Designing a minibinder against a lichenan-specific enzyme IIA

A methionine juts from a helix of the target, a flexible, greasy side chain with glutamates nearby and a pair of histidines on a neighbouring helix. The target is the lichenan-specific phosphotransferase enzyme IIA component from Clostridia, and the binder is a helical protein of 72 residues. None of these binders has been made or assayed, so every structure and outcome is a prediction.

Target sequence: MNAVEKSMEIIAYGGEGKSLSMMAIQKAREGSFEEAGELLRQAHEAIVKCHQCHSELLFYDAERQDLQVSMLLVHAADHLTSADMTEAMAEEMIHLYKAVREEKKHV

Starting binder: MSRELREIVETGKATPVALAKAWKEIVDAGEIDQDDVEILIEVAEKQLEEDDENGLDVDFYRILIVELKQLQ

Each variant makes one or more swaps in the best binder so far, called the reference, and is compared with it.

What does V17L+L56V+D57G+E67R do? Binder Val17 lies against target Ala12, Tyr13 and Glu16, and Leu56 against target Ser19 and Met23. Asp57 forms a salt bridge with target Lys18, while Glu67 touches that methionine, Met8.

Result: The variant is expected to be a much weaker binder, and it cannot be placed reliably on the target. Glycine removes a salt bridge and may loosen the loop, but no single swap can be blamed.

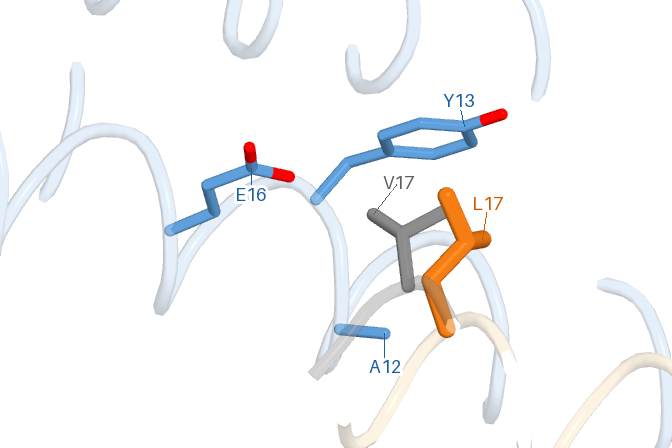
V17L beside target Ala12, Tyr13 and Glu16, with the old side chain gray, the new one orange and target residues blue. Only one of the repeated predictions is pictured each time, with dashes for its possible hydrogen bonds; the text follows the consensus of the predictions, so the two can differ.

How does V17L+D28E+L56M+F60D fare? Besides Val17 and Leu56, it changes binder Asp28, close to target Glu5, and Phe60, which covers target Met8, Ile11 and Ala12.

Result: Affinity is expected to fall sharply. Again no dependable binding arrangement emerges. Placing aspartate against a hydrophobic patch is one plausible cost.

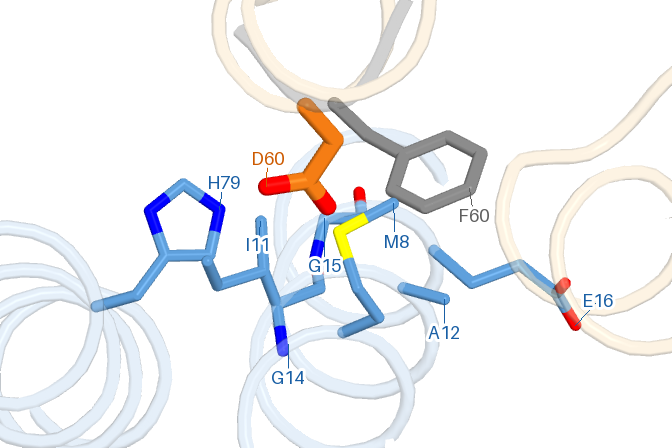
F60D laid onto the reference pose, near target Met8, Ile11 and Ala12.

What about K24I+I63L+L64M? Binder Lys24 pairs with target Glu5, Ile63 touches target Met8 and Ile11, and Leu64 also meets Met8.

Result: The set is predicted to be neutral, and the reference stays. Leu63 and Met64 keep the same partners, as similar hydrophobic residues often do. Ile24 rests against target Glu5 and Glu9, perhaps offsetting the lost salt bridge.

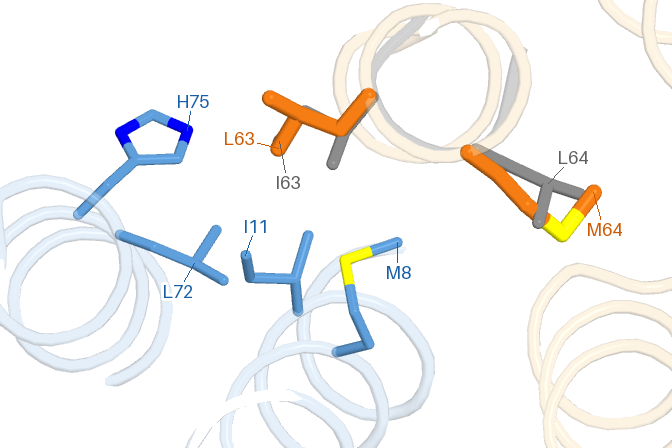
I63L+L64M with target Met8, Ile11, Leu72 and His75.

What happens with D28H alone? Binder Asp28, on the second helix, sits near another negative charge, target Glu5.

Result: This swap is expected to enhance affinity greatly, and the variant becomes the reference. His28 leans on Glu5 and hydrogen bonds to it, probably turning repulsion into attraction. Binder Lys24 switches its salt bridge to target Glu9, and Asn54 gains a backbone hydrogen bond with target Gln26.

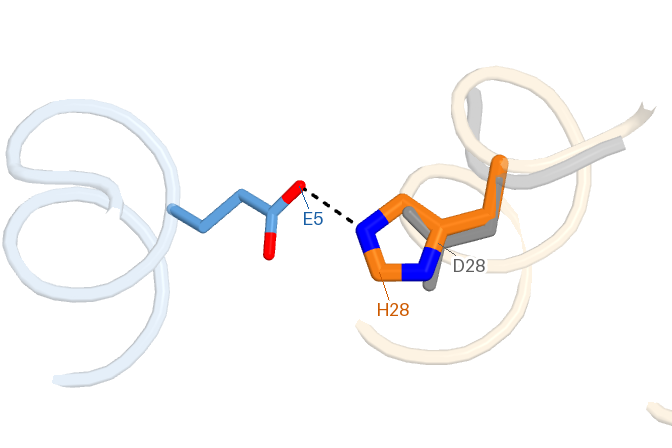
D28H next to target Glu5.

Where does S2A+P16A+D52R+F60S lead? Binder Pro16 rests on target Ala12 and Glu16, and Phe60 on the patch around target Ile11. Ser2 and Asp52 make no lasting contact.

Result: The combination is predicted to be strongly deleterious. The binder sits differently, with none of the new residues steadily touching the target. Shrinking two contact residues together may remove too much support.

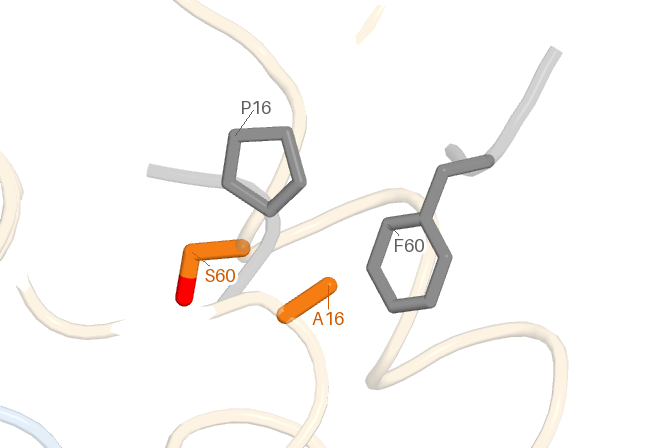
F60S and P16A, with the old binder laid onto the new pose.

Does A20T matter? Binder Ala20 only grazes target Ala12.

Result: A far weaker binder is expected. Thr20 brushes target Met8, Glu9 and Ala12, while binder Val17, Asn54 and Leu56 lose their contacts with target Ala12, Gln26 and Met23, respectively. The larger side chain may act as a wedge between the helices.

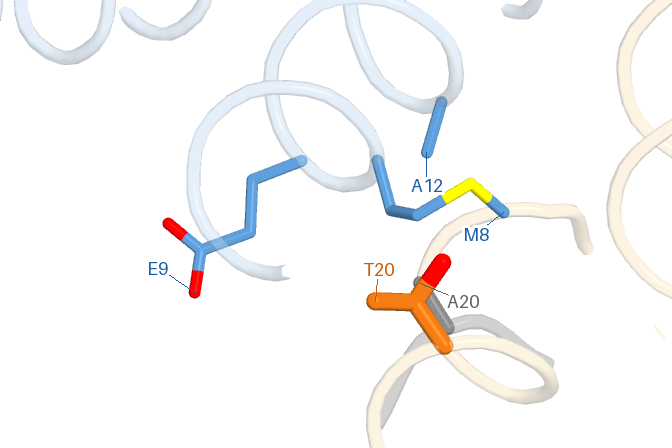
A20T facing target Met8, Glu9 and Ala12.

What comes of P16W+H28Y+I63H? Binder Pro16 meets target Ala12 and Glu16, His28 bonds to target Glu5, and Ile63 lies on target Met8 and Ile11.

Result: These swaps are expected to reduce affinity greatly. Tyr28 keeps the Glu5 bond, but Trp16 reaches target Ile11, Ala12, Gly15 and His79, and His63 meets target Met8 and Leu72. The binder shifts, possibly to fit the tryptophan, and loses backbone hydrogen bonds with target Glu16 and Gln26.

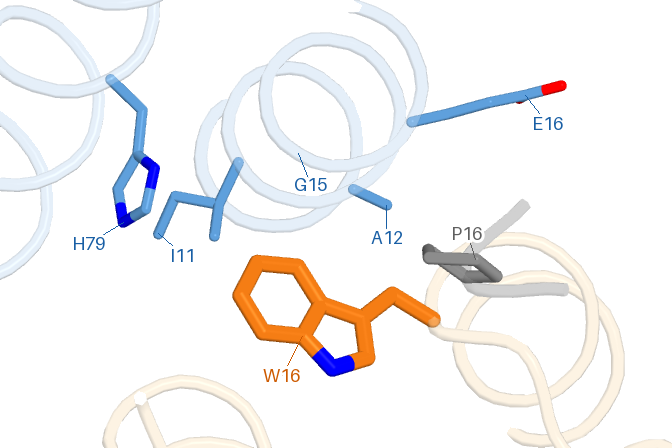
P16W among target Ile11, Ala12, Gly15, Glu16 and His79.

How does A18P+F60S+I63T+E67Q compare? Binder Ala18 has no steady partner, while Phe60, Ile63 and Glu67 line the fourth helix and all touch target Met8.

Result: The variant is expected to be a stronger binder, and all four swaps enter the reference. Ser60 hydrogen bonds to target His79 and the Ile11 backbone, and Thr63 bonds to target His75 while touching Ile11. Gln67 meets target Met8 and Leu72, and Pro18 skims target Glu16. Small hydroxyl groups seem to suit the histidines, though the credit is shared. F60S also appeared in a set predicted to be much weaker, so the accompanying swaps matter.

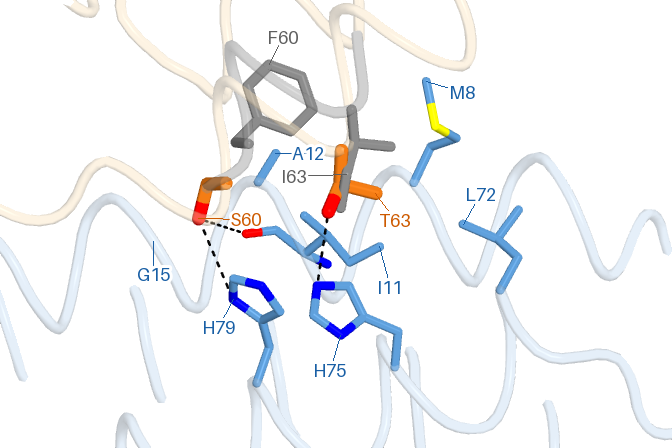
I63T and F60S with target Met8, Ile11, His75 and His79.

What is the effect of A20D+L56V+D59H? Binder Ala20 now grazes target Met8 and Ala12, Leu56 touches target Met23, and Asp59 hydrogen bonds to target His75 and His79.

Result: The predicted effect is severely deleterious, leaving no trustworthy placement. Crowding at position 20 would fit the A20T result, although the other swaps also alter contact residues.

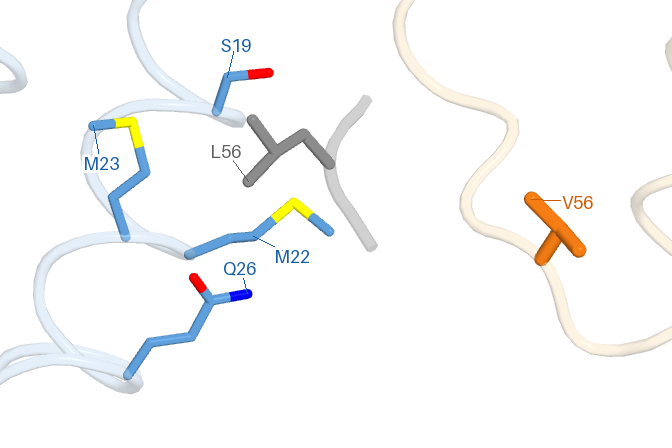
L56V laid onto the reference pose, near target Ser19, Met22, Met23 and Gln26.

What if T63I restores the original residue? Binder Thr63 touches target Ile11 and hydrogen bonds to target His75.

Result: Predicted affinity is essentially unchanged, so threonine stays. Ile63 lacks the hydrogen bond but contacts target Met8, Ile11 and His75, which suggests a roughly even trade of polar for hydrophobic contact.

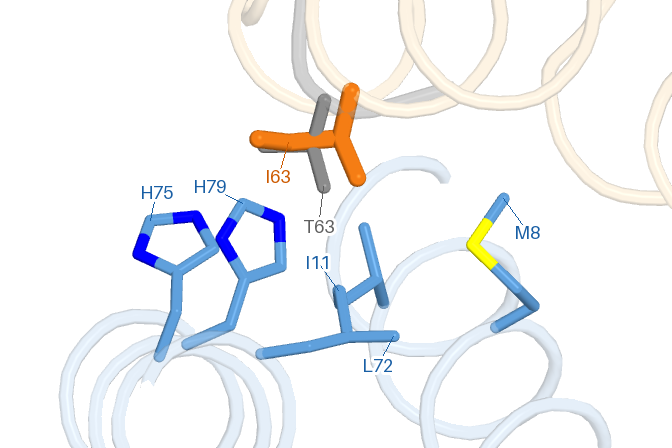
T63I with target Met8, Ile11 and His75.

How does N54D+G55Y+D59M turn out? Binder Asn54 has its backbone bond with target Gln26, Gly55 lightly touches target Met22 and Gln26, and Asp59 holds the target's histidine pair.

Result: A large reduction in affinity is expected. Tyr55 settles against Met22 and Gln26, but Asp54 only brushes target Ser19 and Met23, and Met59 touches His75 without bonding to it. The backbone bonds with target Gln26 and Ser19 disappear, and the added bulk apparently cannot repay these losses.

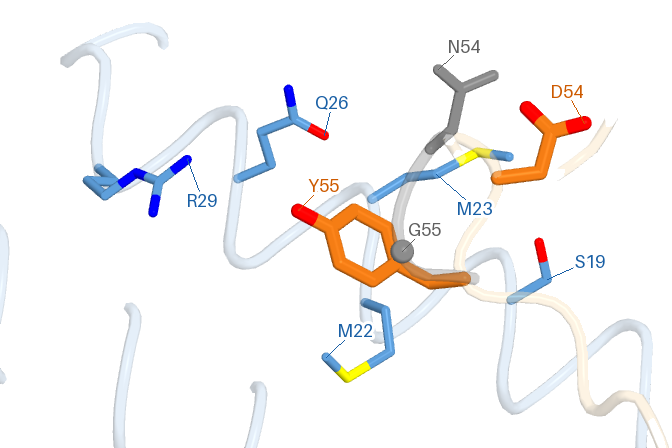
G55Y and N54D near target Ser19, Met22, Met23 and Gln26.

And A20H+H28N+G55L? Binder Ala20 and Gly55 make only glancing contacts, around target Ala12 and Met22 respectively, while His28 bonds to target Glu5.

Result: This is expected to be a much weaker binder. His20 presses on target Met8, Glu9 and Ala12, and Leu55 on Met22, but Asn28 hardly reaches Glu5. Contacts with target Met23 and Gln26 vanish as they did with A20T, hinting at the same wedge.

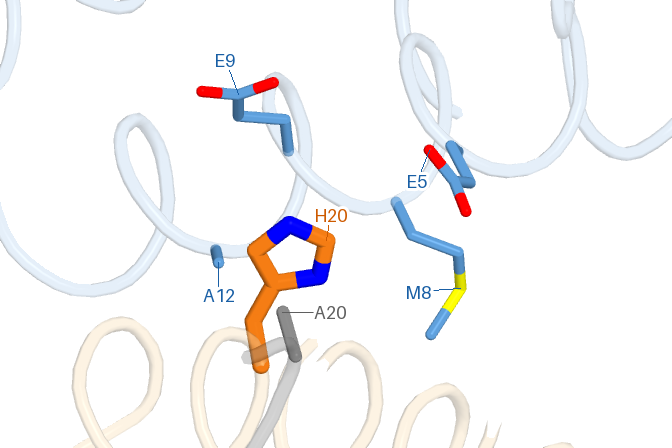
A20H facing target Glu5, Met8, Glu9 and Ala12.

What does the extra methyl group of S60T do? Binder Ser60 bonds to target His79 and the Ile11 backbone.

Result: The swap is predicted to be deleterious. Thr60 keeps the His79 bond and touches target Ile11 and Gly15, but no longer bonds to the backbone. Binder Asp57 also loses its backbone bond with target Ser19. Since phenylalanine once fitted here, branching near the main chain is a likelier problem than size alone.

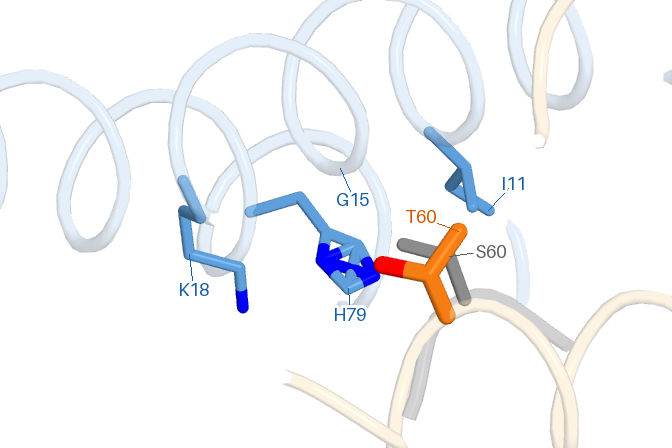
S60T with target Ile11, Gly15, Lys18 and His79.

How does L56M behave by itself? Binder Leu56 sits in the loop before the fourth helix, against target Met23.

Result: It is expected to reduce affinity steeply. Met56 reaches both Met22 and Met23 of the target, yet binder Asn54 and Asp57 lose their backbone bonds with target Gln26 and Ser19. Leucine's particular shape may hold the loop where those bonds can form.

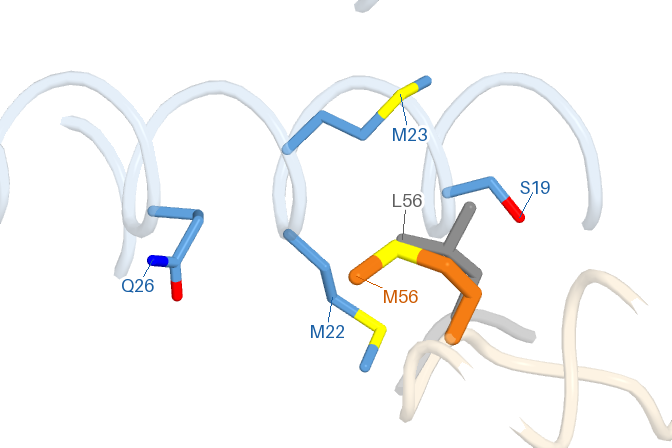
L56M beside target Ser19, Met22, Met23 and Gln26.

What follows from P16A+P18N+D59P? Binder Pro16 lies on target Ala12 and Glu16, Pro18 skims that glutamate, and Asp59 bonds to target His75 and His79.

Result: Together they are predicted to be highly deleterious. Ala16 keeps only Ala12, Asn18 has no steady partner, and Pro59 scarcely reaches His79. Losing the aspartate's hydrogen bonds probably contributes.

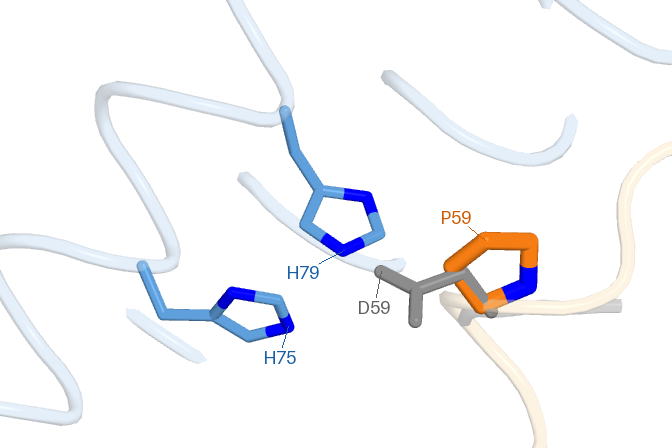
D59P near target His75 and His79.

What about K24H+D57N+D59L+Q67R? Binder Lys24 pairs with target Glu5 and Glu9, Asp57 with target Lys18, and Asp59 with the histidines. Gln67 touches target Met8 and Leu72.

Result: Much weaker binding is expected. His24 hydrogen bonds to Glu5 and Asn57 to the backbone of target Gly15, but their salt bridges are gone. Leu59 makes only faint contact, Arg67 keeps just Met8, and binder Ser60 lets go of target His79. Poorer charge matching is a likely cause.

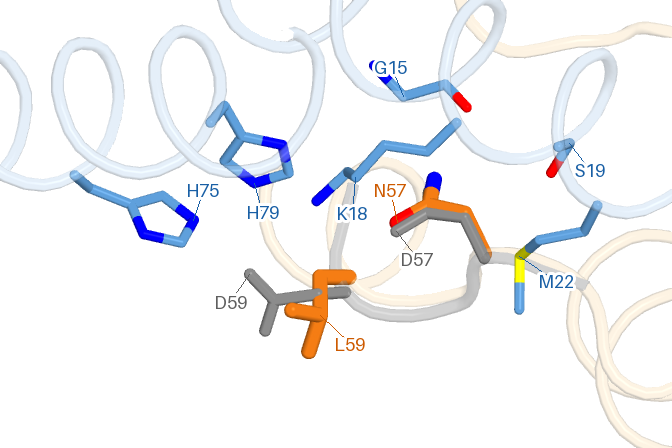
D57N and D59L with target Gly15, Lys18, Ser19, His75 and His79.

Does V27K+D33N+E42D change anything? None of binder Val27, Asp33 and Glu42 steadily touches the target.

Result: The set is predicted to be beneficial and is carried forward. Lys27 takes over the salt bridge to target Glu5 from Lys24, which keeps target Glu9. Asn33 and Asp42 stay out of contact. The new lysine is the likeliest contributor, though removing a negative charge at position 33 could also help.

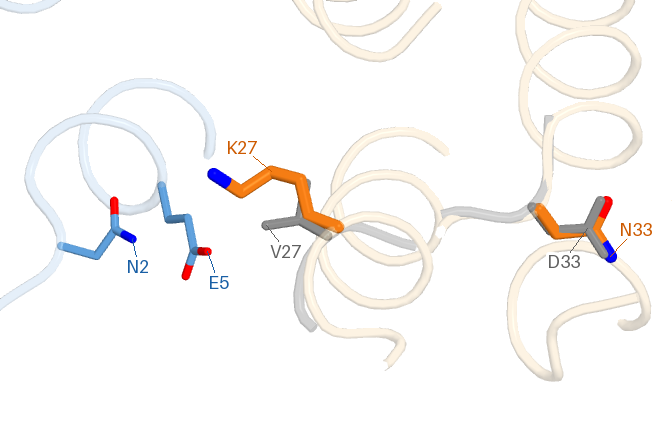
V27K and D33N, with target Asn2 and Glu5.

How does P16A+K24L+D52R+Q67E fare? Binder Pro16 touches target Ala12 and Glu16, Lys24 pairs with target Glu9, Gln67 meets target Met8, and Asp52 has no steady contact.

Result: The variant is expected to be a weaker binder. Leu24 touches target Glu5 and Glu9 without a salt bridge, Glu67 stays on Met8, and Arg52 finds no partner. Ala16 keeps only Ala12, and binder Thr15 and Val17 lose their hydrogen bonds with target Glu16, suggesting that proline helps position this stretch.

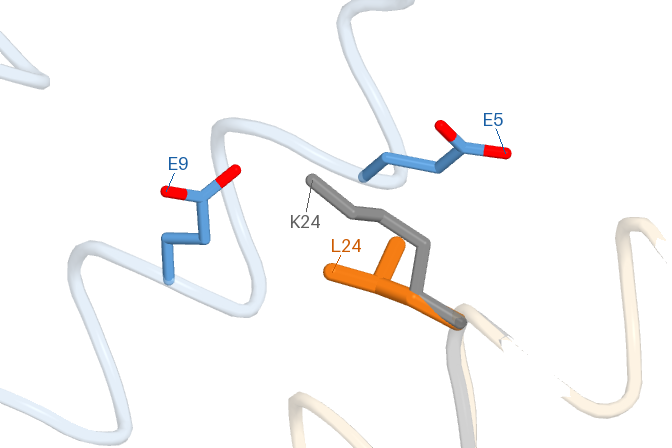
K24L beside target Glu5 and Glu9.

The best design overall carries A18P+V27K+D28H+D33N+E42D+F60S+I63T+E67Q and is expected to be a much stronger binder than the start.

Final binder: MSRELREIVETGKATPVPLAKAWKEIKHAGEINQDDVEILIDVAEKQLEEDDENGLDVDSYRTLIVQLKQLQ

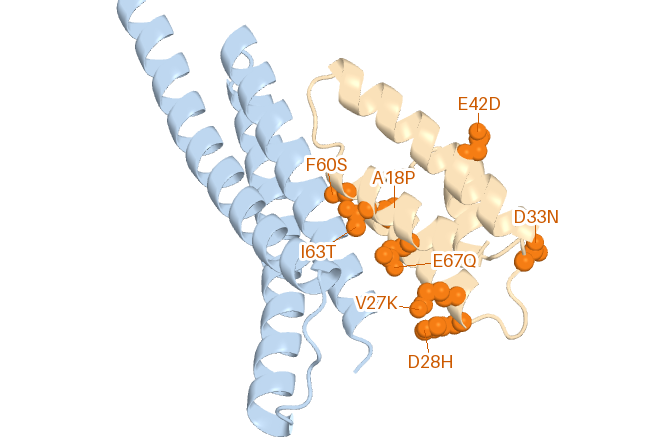
The final complex, with the target pale blue, the binder pale orange and side chains that differ from the start as orange spheres.

The predictions favor a binder that answers the target's Glu5 and Glu9 with hydrogen bond donors and positive charge. Histidine in place of aspartate at binder position 28 has the clearest support, with lysines at 24 and 27 supplying salt bridges. Target Met8 is covered by binder Trp23, Thr63, Leu64 and Gln67, and isoleucine serves about equally at 63. Binder Thr15, Pro16 and Val17 hold target Glu16.

Further along the site, they favor binder Leu56 against target Met23, Asp57 opposite target Lys18, Asp59 at the histidine pair, and Ser60 bonding to the backbone of target Ile11. The evidence for the aspartates and Pro16 comes only from combined swaps. Single swaps argue against enlarging binder Ala20, or using threonine at 60 or methionine at 56. Each of those adds local contact while losing hydrogen bonds involving the backbone, and each is expected to reduce affinity.